# Nanobody mutations against an archaeal nucleotidyltransferase domain protein

The target is a polymerase beta nucleotidyltransferase domain-containing protein from Archaea.

Target sequence: MILDLFNLDIGKILTLYSISPGSRYTRNELKEKTNLFNVSLDKSLSILLTNKILIKEKRFYAINFNNENAKIILNLIKLEYLKFKEIPLNVFYIIFELSYLFSKEKEIYNVFLFGSYSKLIYTEKSDIDIAIFLKNNNTKTIKKIKQKIKKIEKKSSKIIELHFYEQKDLNQNDKLIKEIKKNGVSFF

Starting nanobody, numbered sequentially along the chain: QVQLVESGGGVVQPGRSLRLSCAASGSTSGIFLMGWYRQAPGKQRELVASIASIDGATNYADSVKGRFTISRDNSKNTMYLQMNSLKPEDTAVYYCYALKRRRGGFFFGGVDDYWGQGTQVTVSS

Predicted complex (target, then binder):
Amino acid sequence: MILDLFNLDIGKILTLYSISPGSRYTRNELKEKTNLFNVSLDKSLSILLTNKILIKEKRFYAINFNNENAKIILNLIKLEYLKFKEIPLNVFYIIFELSYLFSKEKEIYNVFLFGSYSKLIYTEKSDIDIAIFLKNNNTKTIKKIKQKIKKIEKKSSKIIELHFYEQKDLNQNDKLIKEIKKNGVSFF
Amino acid sequence: QVQLVESGGGVVQPGRSLRLSCAASGSTSGIFLMGWYRQAPGKQRELVASIASIDGATNYADSVKGRFTISRDNSKNTMYLQMNSLKPEDTAVYYCYALKRRRGGFFFGGVDDYWGQGTQVTVSS
């Protein structure tokens, strides 16, 4: 089913091919580059082969360029990677997990990546700066989001710095809000 | 809250043609791909053809390539499958299918699928 292609694990695999579409990877190379567990990786590869997005030639997995759906899906993940300015893959995978989380939170109005990653002035020690604009002030929602993001942060080598606002704050004449609107990248 | 309604199925002789239609209604903003699946008795559903909303790119199963043509009329939110040179092997229930993006992108936000009720196509002497 084509729907099975639109998930986090498959998105991680396809990001590798969006960077280098002609690449041929072994299963081990895919595992190392994506950090997927064996079960998740094998399930994802089965879906990609069944839908003819990838082809397997001996031990190598490559994009099936004879399938127009493979080209379409590769372009979709490329557009998402370009939206976040082709930041380093390890950071983009964190952004990817954050986006999945944020898409399910109905109380979020908008979310931005801002700071050094959005301006491409990051270093290896730079934090990931995230601005979350809630529809309504809700401390219970804030705690829930913080707990979920902390789990993602613990699995990574990066600190995720969170800034919570309300939707109405987007209209404020605040320097930081203006910076977020000018240089930030909307997750939505 | 997307509703898909198929029409145009029926019984035809081998070598004849049918045209299937799928009308989409409801919250259709965000549909980025539409297509047709078919299911023959005792088999799994298989993708027959698809059409992307952005660039109109089409994809066909090898078994129907050159015989079937998918198209879309965006003004009517209607998708068509022109099925020429029909074979007994094309006998199946044909399902209209749509993918709609959620907010936050395709792989980030996820995608919802929607299915029609199906229309029977029977190719028999």

All structures and binding effects described here are predictions from computer models of the interface, not measurements.

## F106L and D112Y

Both mutations fall in the nanobody's CDR3. F106 lies against target F6, L76 and E80 and hydrogen-bonds to E80 through its backbone, while D112 only grazes target L3.

The pair is predicted to be tolerated, and the starting design remains the current lead. L106 keeps only the L76 contact, and Y112 finds no stable partner. A smaller hydrophobic side chain may therefore suffice at 106.

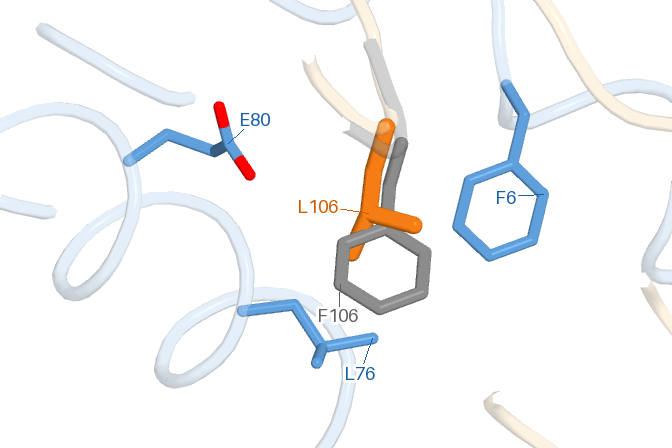
F106L beside target F6, L76 and E80, with the old side chain gray, the new one orange and target residues blue. Throughout, dashed lines are the polar contacts of just the one model drawn; only those that persist from model to model count as bonds in the text.

## L99V and F108Y

In CDR3, L99 rests against target I2 and F6, and F108 against target E80, F92, F96 and S99.

This variant ranks level with the current lead and is not kept. The shorter V99 merely brushes target L3, while Y108 exchanges target F92 for Y100. Nanobody N59 gains a hydrogen bond to target N69, and framework W115 leaves target M1. These gains and losses may cancel.

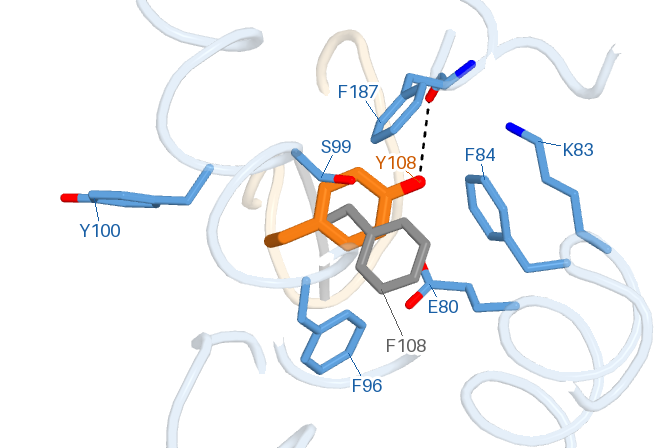
F108Y among target residues including E80, F96, S99 and Y100.

## D113T

D113, late in CDR3, contacts target L3.

With threonine here the nanobody is predicted to bind better, and the variant becomes the current lead. T113 still meets L3, although nanobody V111 no longer does. An uncharged side chain might suit a leucine neighbor, but the contacts do not explain the gain.

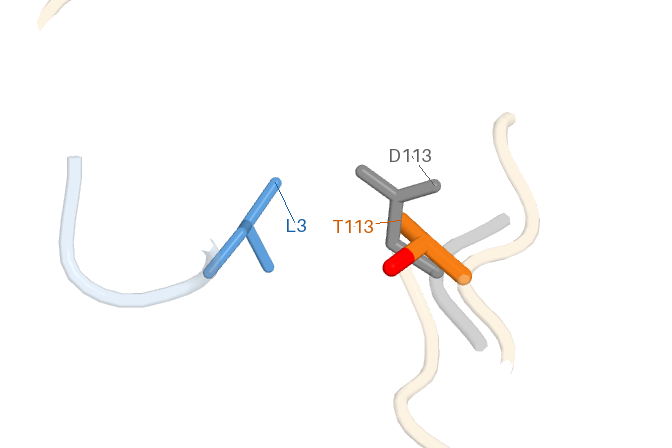
D113T next to target L3.

## K100Q

CDR3 residue K100 has no lasting contact with the target.

The ranking is essentially unchanged, so the lysine stays. Q100 also fails to engage the target, which suggests that the positive charge matters little here.

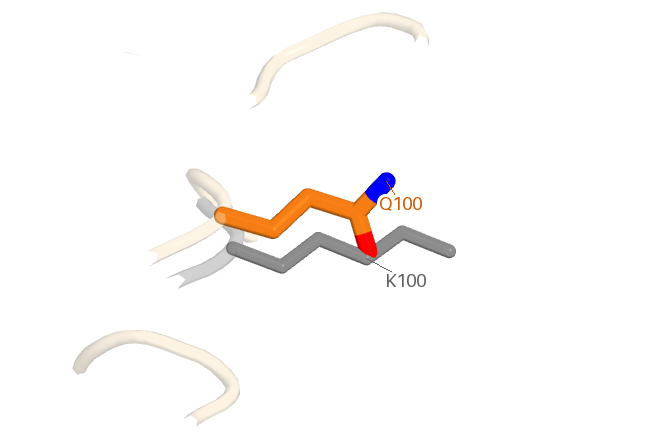
K100Q, with no target residue near enough to draw.

## A57M and R103Y

A57 in CDR2 sits at the edge of target I72. R103 in CDR3 hydrogen-bonds to the backbone of target E105 and I108 and lies against F188.

The variant ranks lower and is dropped. M57 reaches target K71 and I72, and Y103 keeps F188 but bonds to the backbone of Y109 instead. The pose moves: nanobody F106 loses target L76 and its bond to E80, and F107 loses target F6. New hydrophobic contacts elsewhere apparently do not compensate, though either mutation could be responsible.

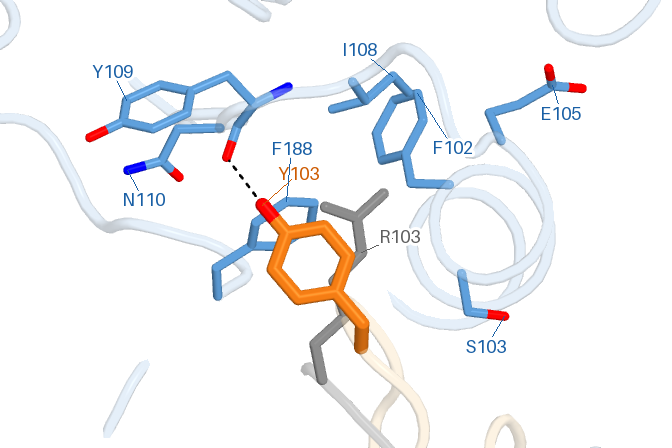
R103Y near target E105, I108, Y109 and F188.

## F106G and G110F

This variant removes one CDR3 ring and adds another. F106 contacts target F6, L76 and E80, whereas G110 has only a glancing contact with F6.

The combination is predicted to be severely damaging and is discarded. G106 scarcely reaches target E80 and F187, F110 settles against target Y100, and nanobody F107 loses target L14. Since leucine was tolerated at 106, removing the side chain altogether may be the problem. A bulky residue at 110 could equally distort the loop.

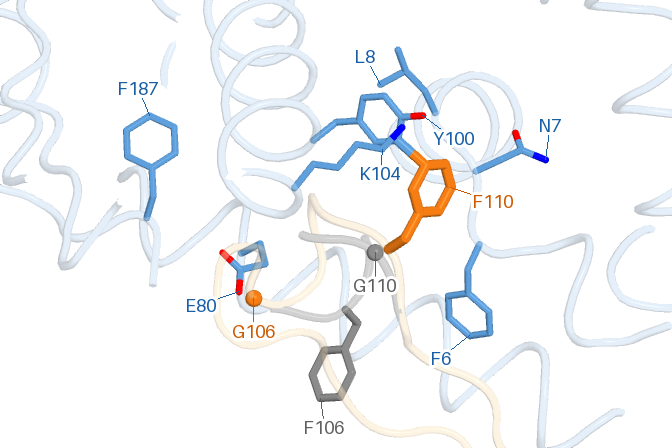
F106G and G110F, with the old binder laid onto the new pose, near target F6, E80, Y100 and F187.

## S50N and T113D

S50 in CDR2 hardly reaches target N69. T113 contacts target L3, and its mutation restores the original aspartate.

The variant ranks higher and takes over as the current lead. N50 hydrogen-bonds to target N69, and D113 keeps L3. Nanobody I54, A57 and V111 pick up target L79, I72 and L3, respectively. Because this design differs from the start only by S50N, its advantage over the start belongs to the asparagine. The longer amide probably bridges a gap that serine cannot.

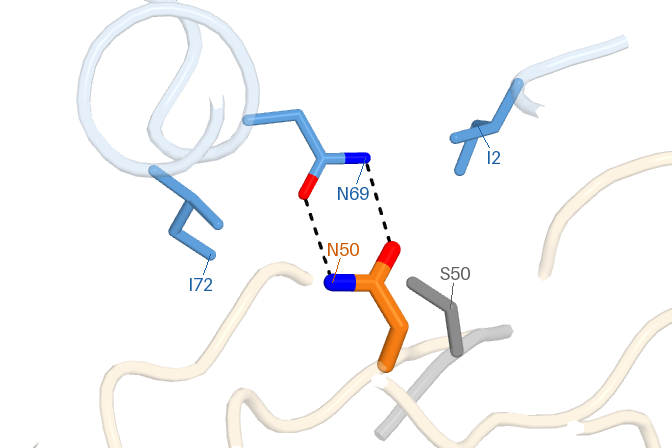
S50N with target I2, N69 and I72.

## F107E and D113V

CDR3 residue F107 fills a hydrophobic pocket formed by target F6, G11, L14, I73, L76 and I77. D113 lies beside target L3.

The two mutations are predicted to be tolerated, but bring no gain and are not adopted. V113 retains L3. E107 keeps only F6 and places its negative charge near target E80. Nanobody F106 trades target L76 and its E80 hydrogen bond for F96, and framework Y37 gains target I2. The contacts do not explain why losing so much hydrophobic burial costs so little.

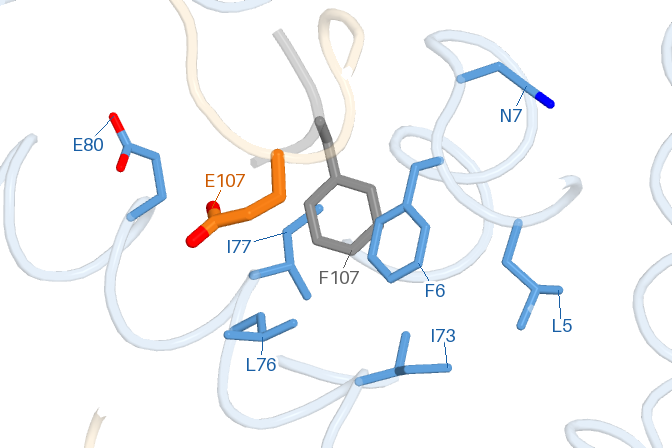
F107E among target F6, I73, L76, I77 and E80.

## R103V and F107M

In CDR3, R103 bonds to the backbone of target E105 and I108 and touches F188, while F107 occupies the hydrophobic pocket.

Here the nanobody is predicted to bind far worse, and the current lead stands. The pose changes, leaving V103 only skimming target S103 and M107 against target F6, L76 and E80. A new salt bridge from nanobody R101 to target E80 does not rescue it. Glutamate was tolerated at 107, and both variants lacking R103 shift and rank lower. Loss of the arginine is thus the likelier cause, although it is never tested alone.

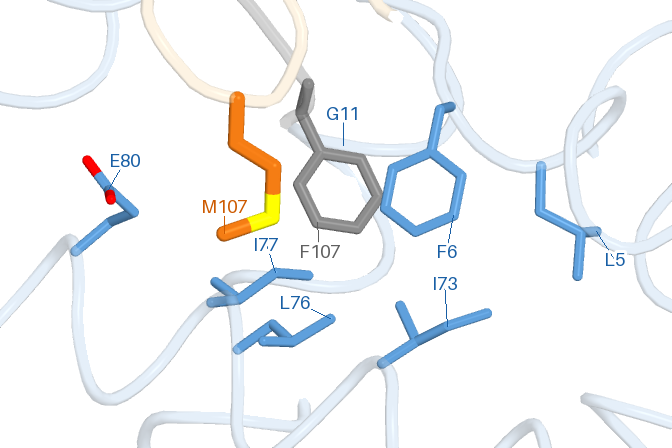
F107M near target F6, L76, I77 and E80.

## F32W

F32 in CDR1 lies against target F6 and L76.

This single mutation ranks much lower and is rejected. W32 reaches the same partners, but nanobody L33 loses target I2 and V111 loses target L3. The larger ring may hold the nanobody away from the target's N-terminal helix.

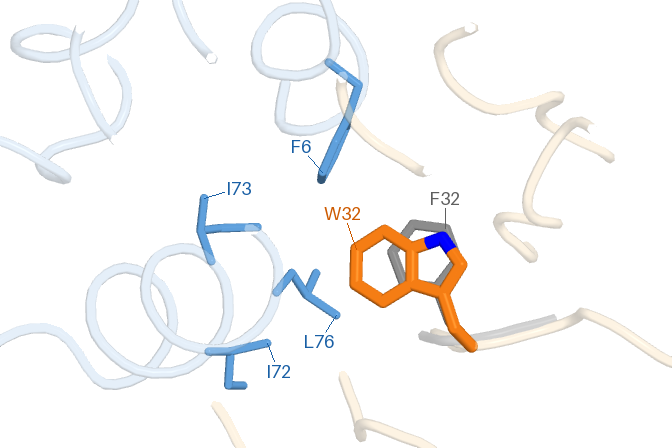
F32W with target F6, I72, I73 and L76.

## G105S and V111P

These mutations flank the phenylalanines of CDR3. G105 passes lightly by target E80, and V111 contacts target L3 and F6.

Together they are predicted to be advantageous, and both enter the current lead. S105 lies loosely near target S99 and S103, and P111 preserves the valine's contacts. The larger changes are elsewhere. Nanobody F106 leaves target L76 and gains F84 and F92, while R103 switches a backbone partner from target E105 to Y109. Replacing glycine and introducing proline both restrict a backbone, so the pair may favor a better-fitting loop shape. Their separate contributions are unknown.

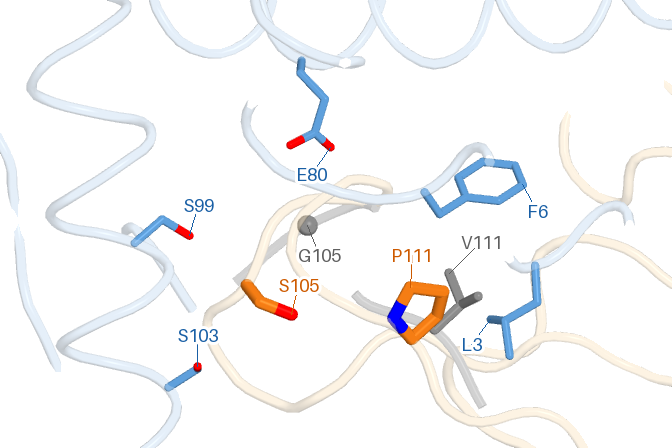
V111P and G105S with target L3, F6, E80, S99 and S103.

## Y97L

Y97, at the base of CDR3, rests on target I2.

The variant ranks about the same, and tyrosine is retained. L97 makes only marginal contact with I2, so this interaction appears to contribute little.

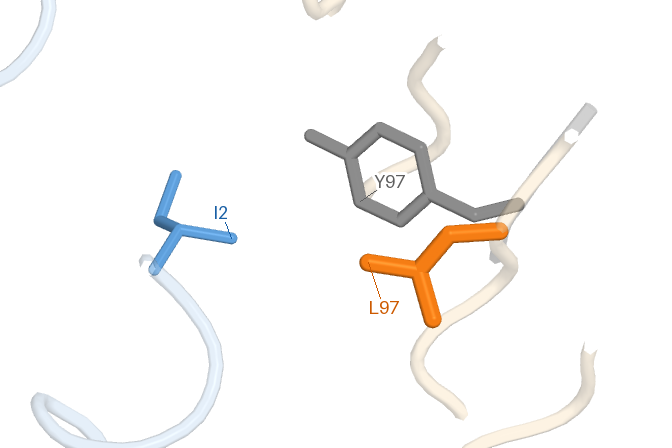
Y97L beside target I2.

## F32L and G104R

F32 in CDR1 covers target F6 and L76, and the backbone of G104 in CDR3 hydrogen-bonds to target S99.

The variant ranks far worse and is set aside. Its position on the target is too uncertain to assign contacts. Leucine may underfill the space at 32, or arginine may crowd a turn that needs glycine.

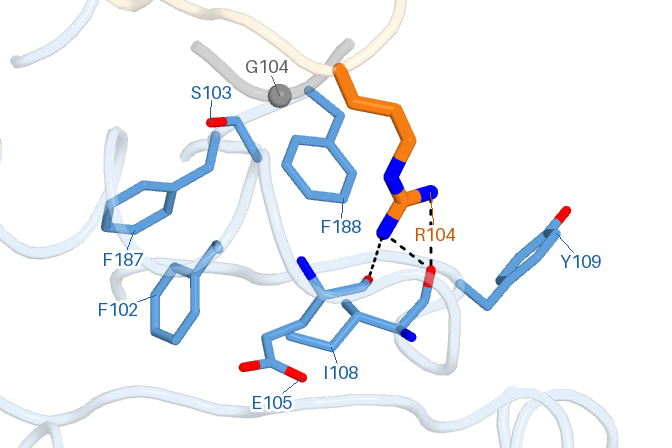
G104R with nearby target residues including F102, S103, E105 and F188.

## F107Y and F108L

In the current lead, the CDR3 phenylalanines have changed roles. F107 now contacts target L76 and E80, with a backbone hydrogen bond to E80. F108 occupies the pocket, touching target L5, F6, I10, G11, L14, I73, L76, I77 and F96, and its backbone bonds to that of target L8.

Mutating both is predicted to be highly damaging, so neither change is kept. No reliable binding arrangement emerges. Leucine plausibly fills the pocket less well than phenylalanine, although the added hydroxyl at 107 may also interfere.

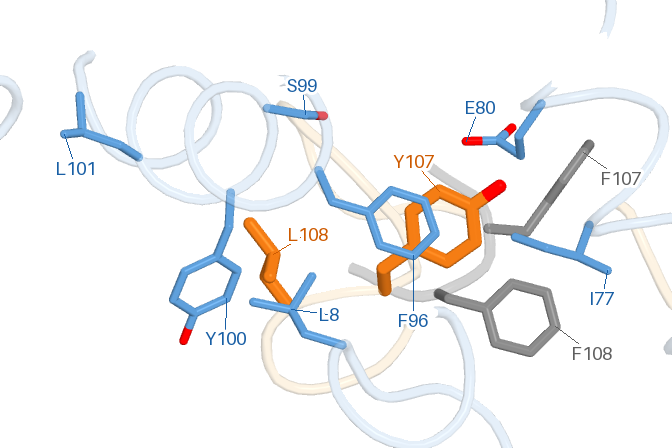
F108L and F107Y, with the variant laid onto the earlier design's pose, near target L8, I77, E80 and F96.

## N50S and D55G

In CDR2, N50 hydrogen-bonds to target N69, and D55 to target N75.

The variant is predicted to bind much worse and does not replace the current lead. S50 falls almost out of reach of N69, G55 has no consistent partner, and nanobody F108 loses target L76. Losing both hydrogen bonds probably loosens CDR2 from the target helix. This agrees with the earlier benefit of N50, though D55G may share the cost.

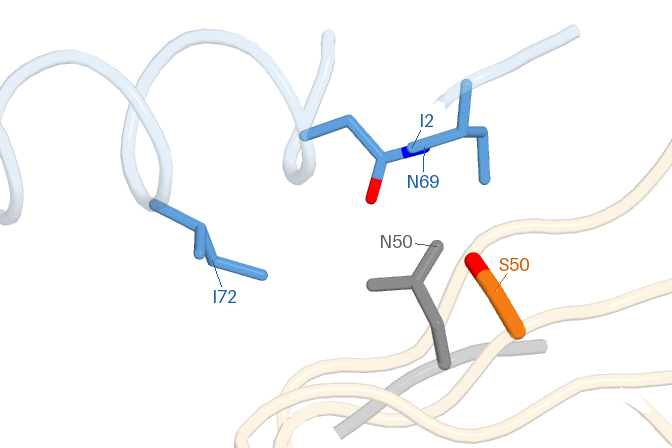
N50S with target I2, N69 and I72.

## The final design and the target's preferences

The best design carries S50N, G105S and V111P. It ranks far higher than the start, and its interface is predicted with confidence.

Final sequence: QVQLVESGGGVVQPGRSLRLSCAASGSTSGIFLMGWYRQAPGKQRELVANIASIDGATNYADSVKGRFTISRDNSKNTMYLQMNSLKPEDTAVYYCYALKRRRGSFFFGGPDDYWGQGTQVTVSS

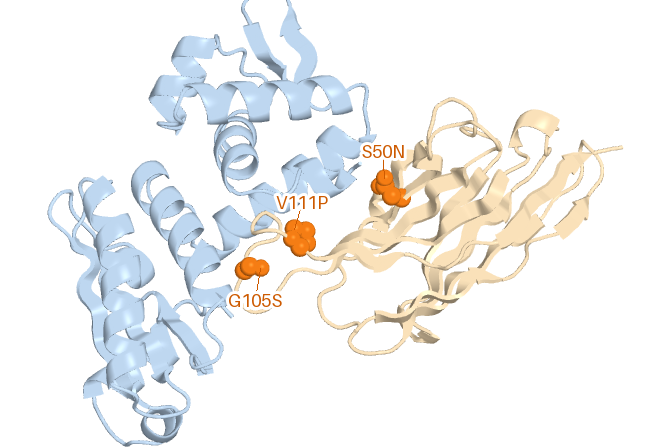
The final complex, with the target pale blue, the nanobody pale orange and side chains that differ from the start as orange spheres.

The predictions favor an aromatic CDR3 spread across the target's hydrophobic helical face. Nanobody F108 fills the pocket around target F6, L14, I73 and I77, F107 covers target L76 and E80, and F106 meets target F84, F92, I95 and F96. Serine at 105 and proline at 111 together appear to support this arrangement. In CDR1, phenylalanine at 32 suits target F6 and L76.

Around this core, the models favor polar side chains long enough to reach their partners. Nanobody N50 has the clearest support, bonding to target N69. D55 pairs with target N75, R101 with target E80, and R103 with the backbone of target I108 and Y109. Nanobody positions 97, 100 and 113 appear permissive.

The predictions argue against tryptophan at 32 and, less directly, against shortening the polar residues of CDR2 or replacing R103. They also disfavor the paired changes that put glycine at 106, arginine at 104 or leucine in the pocket at 108, although none of these is tested alone.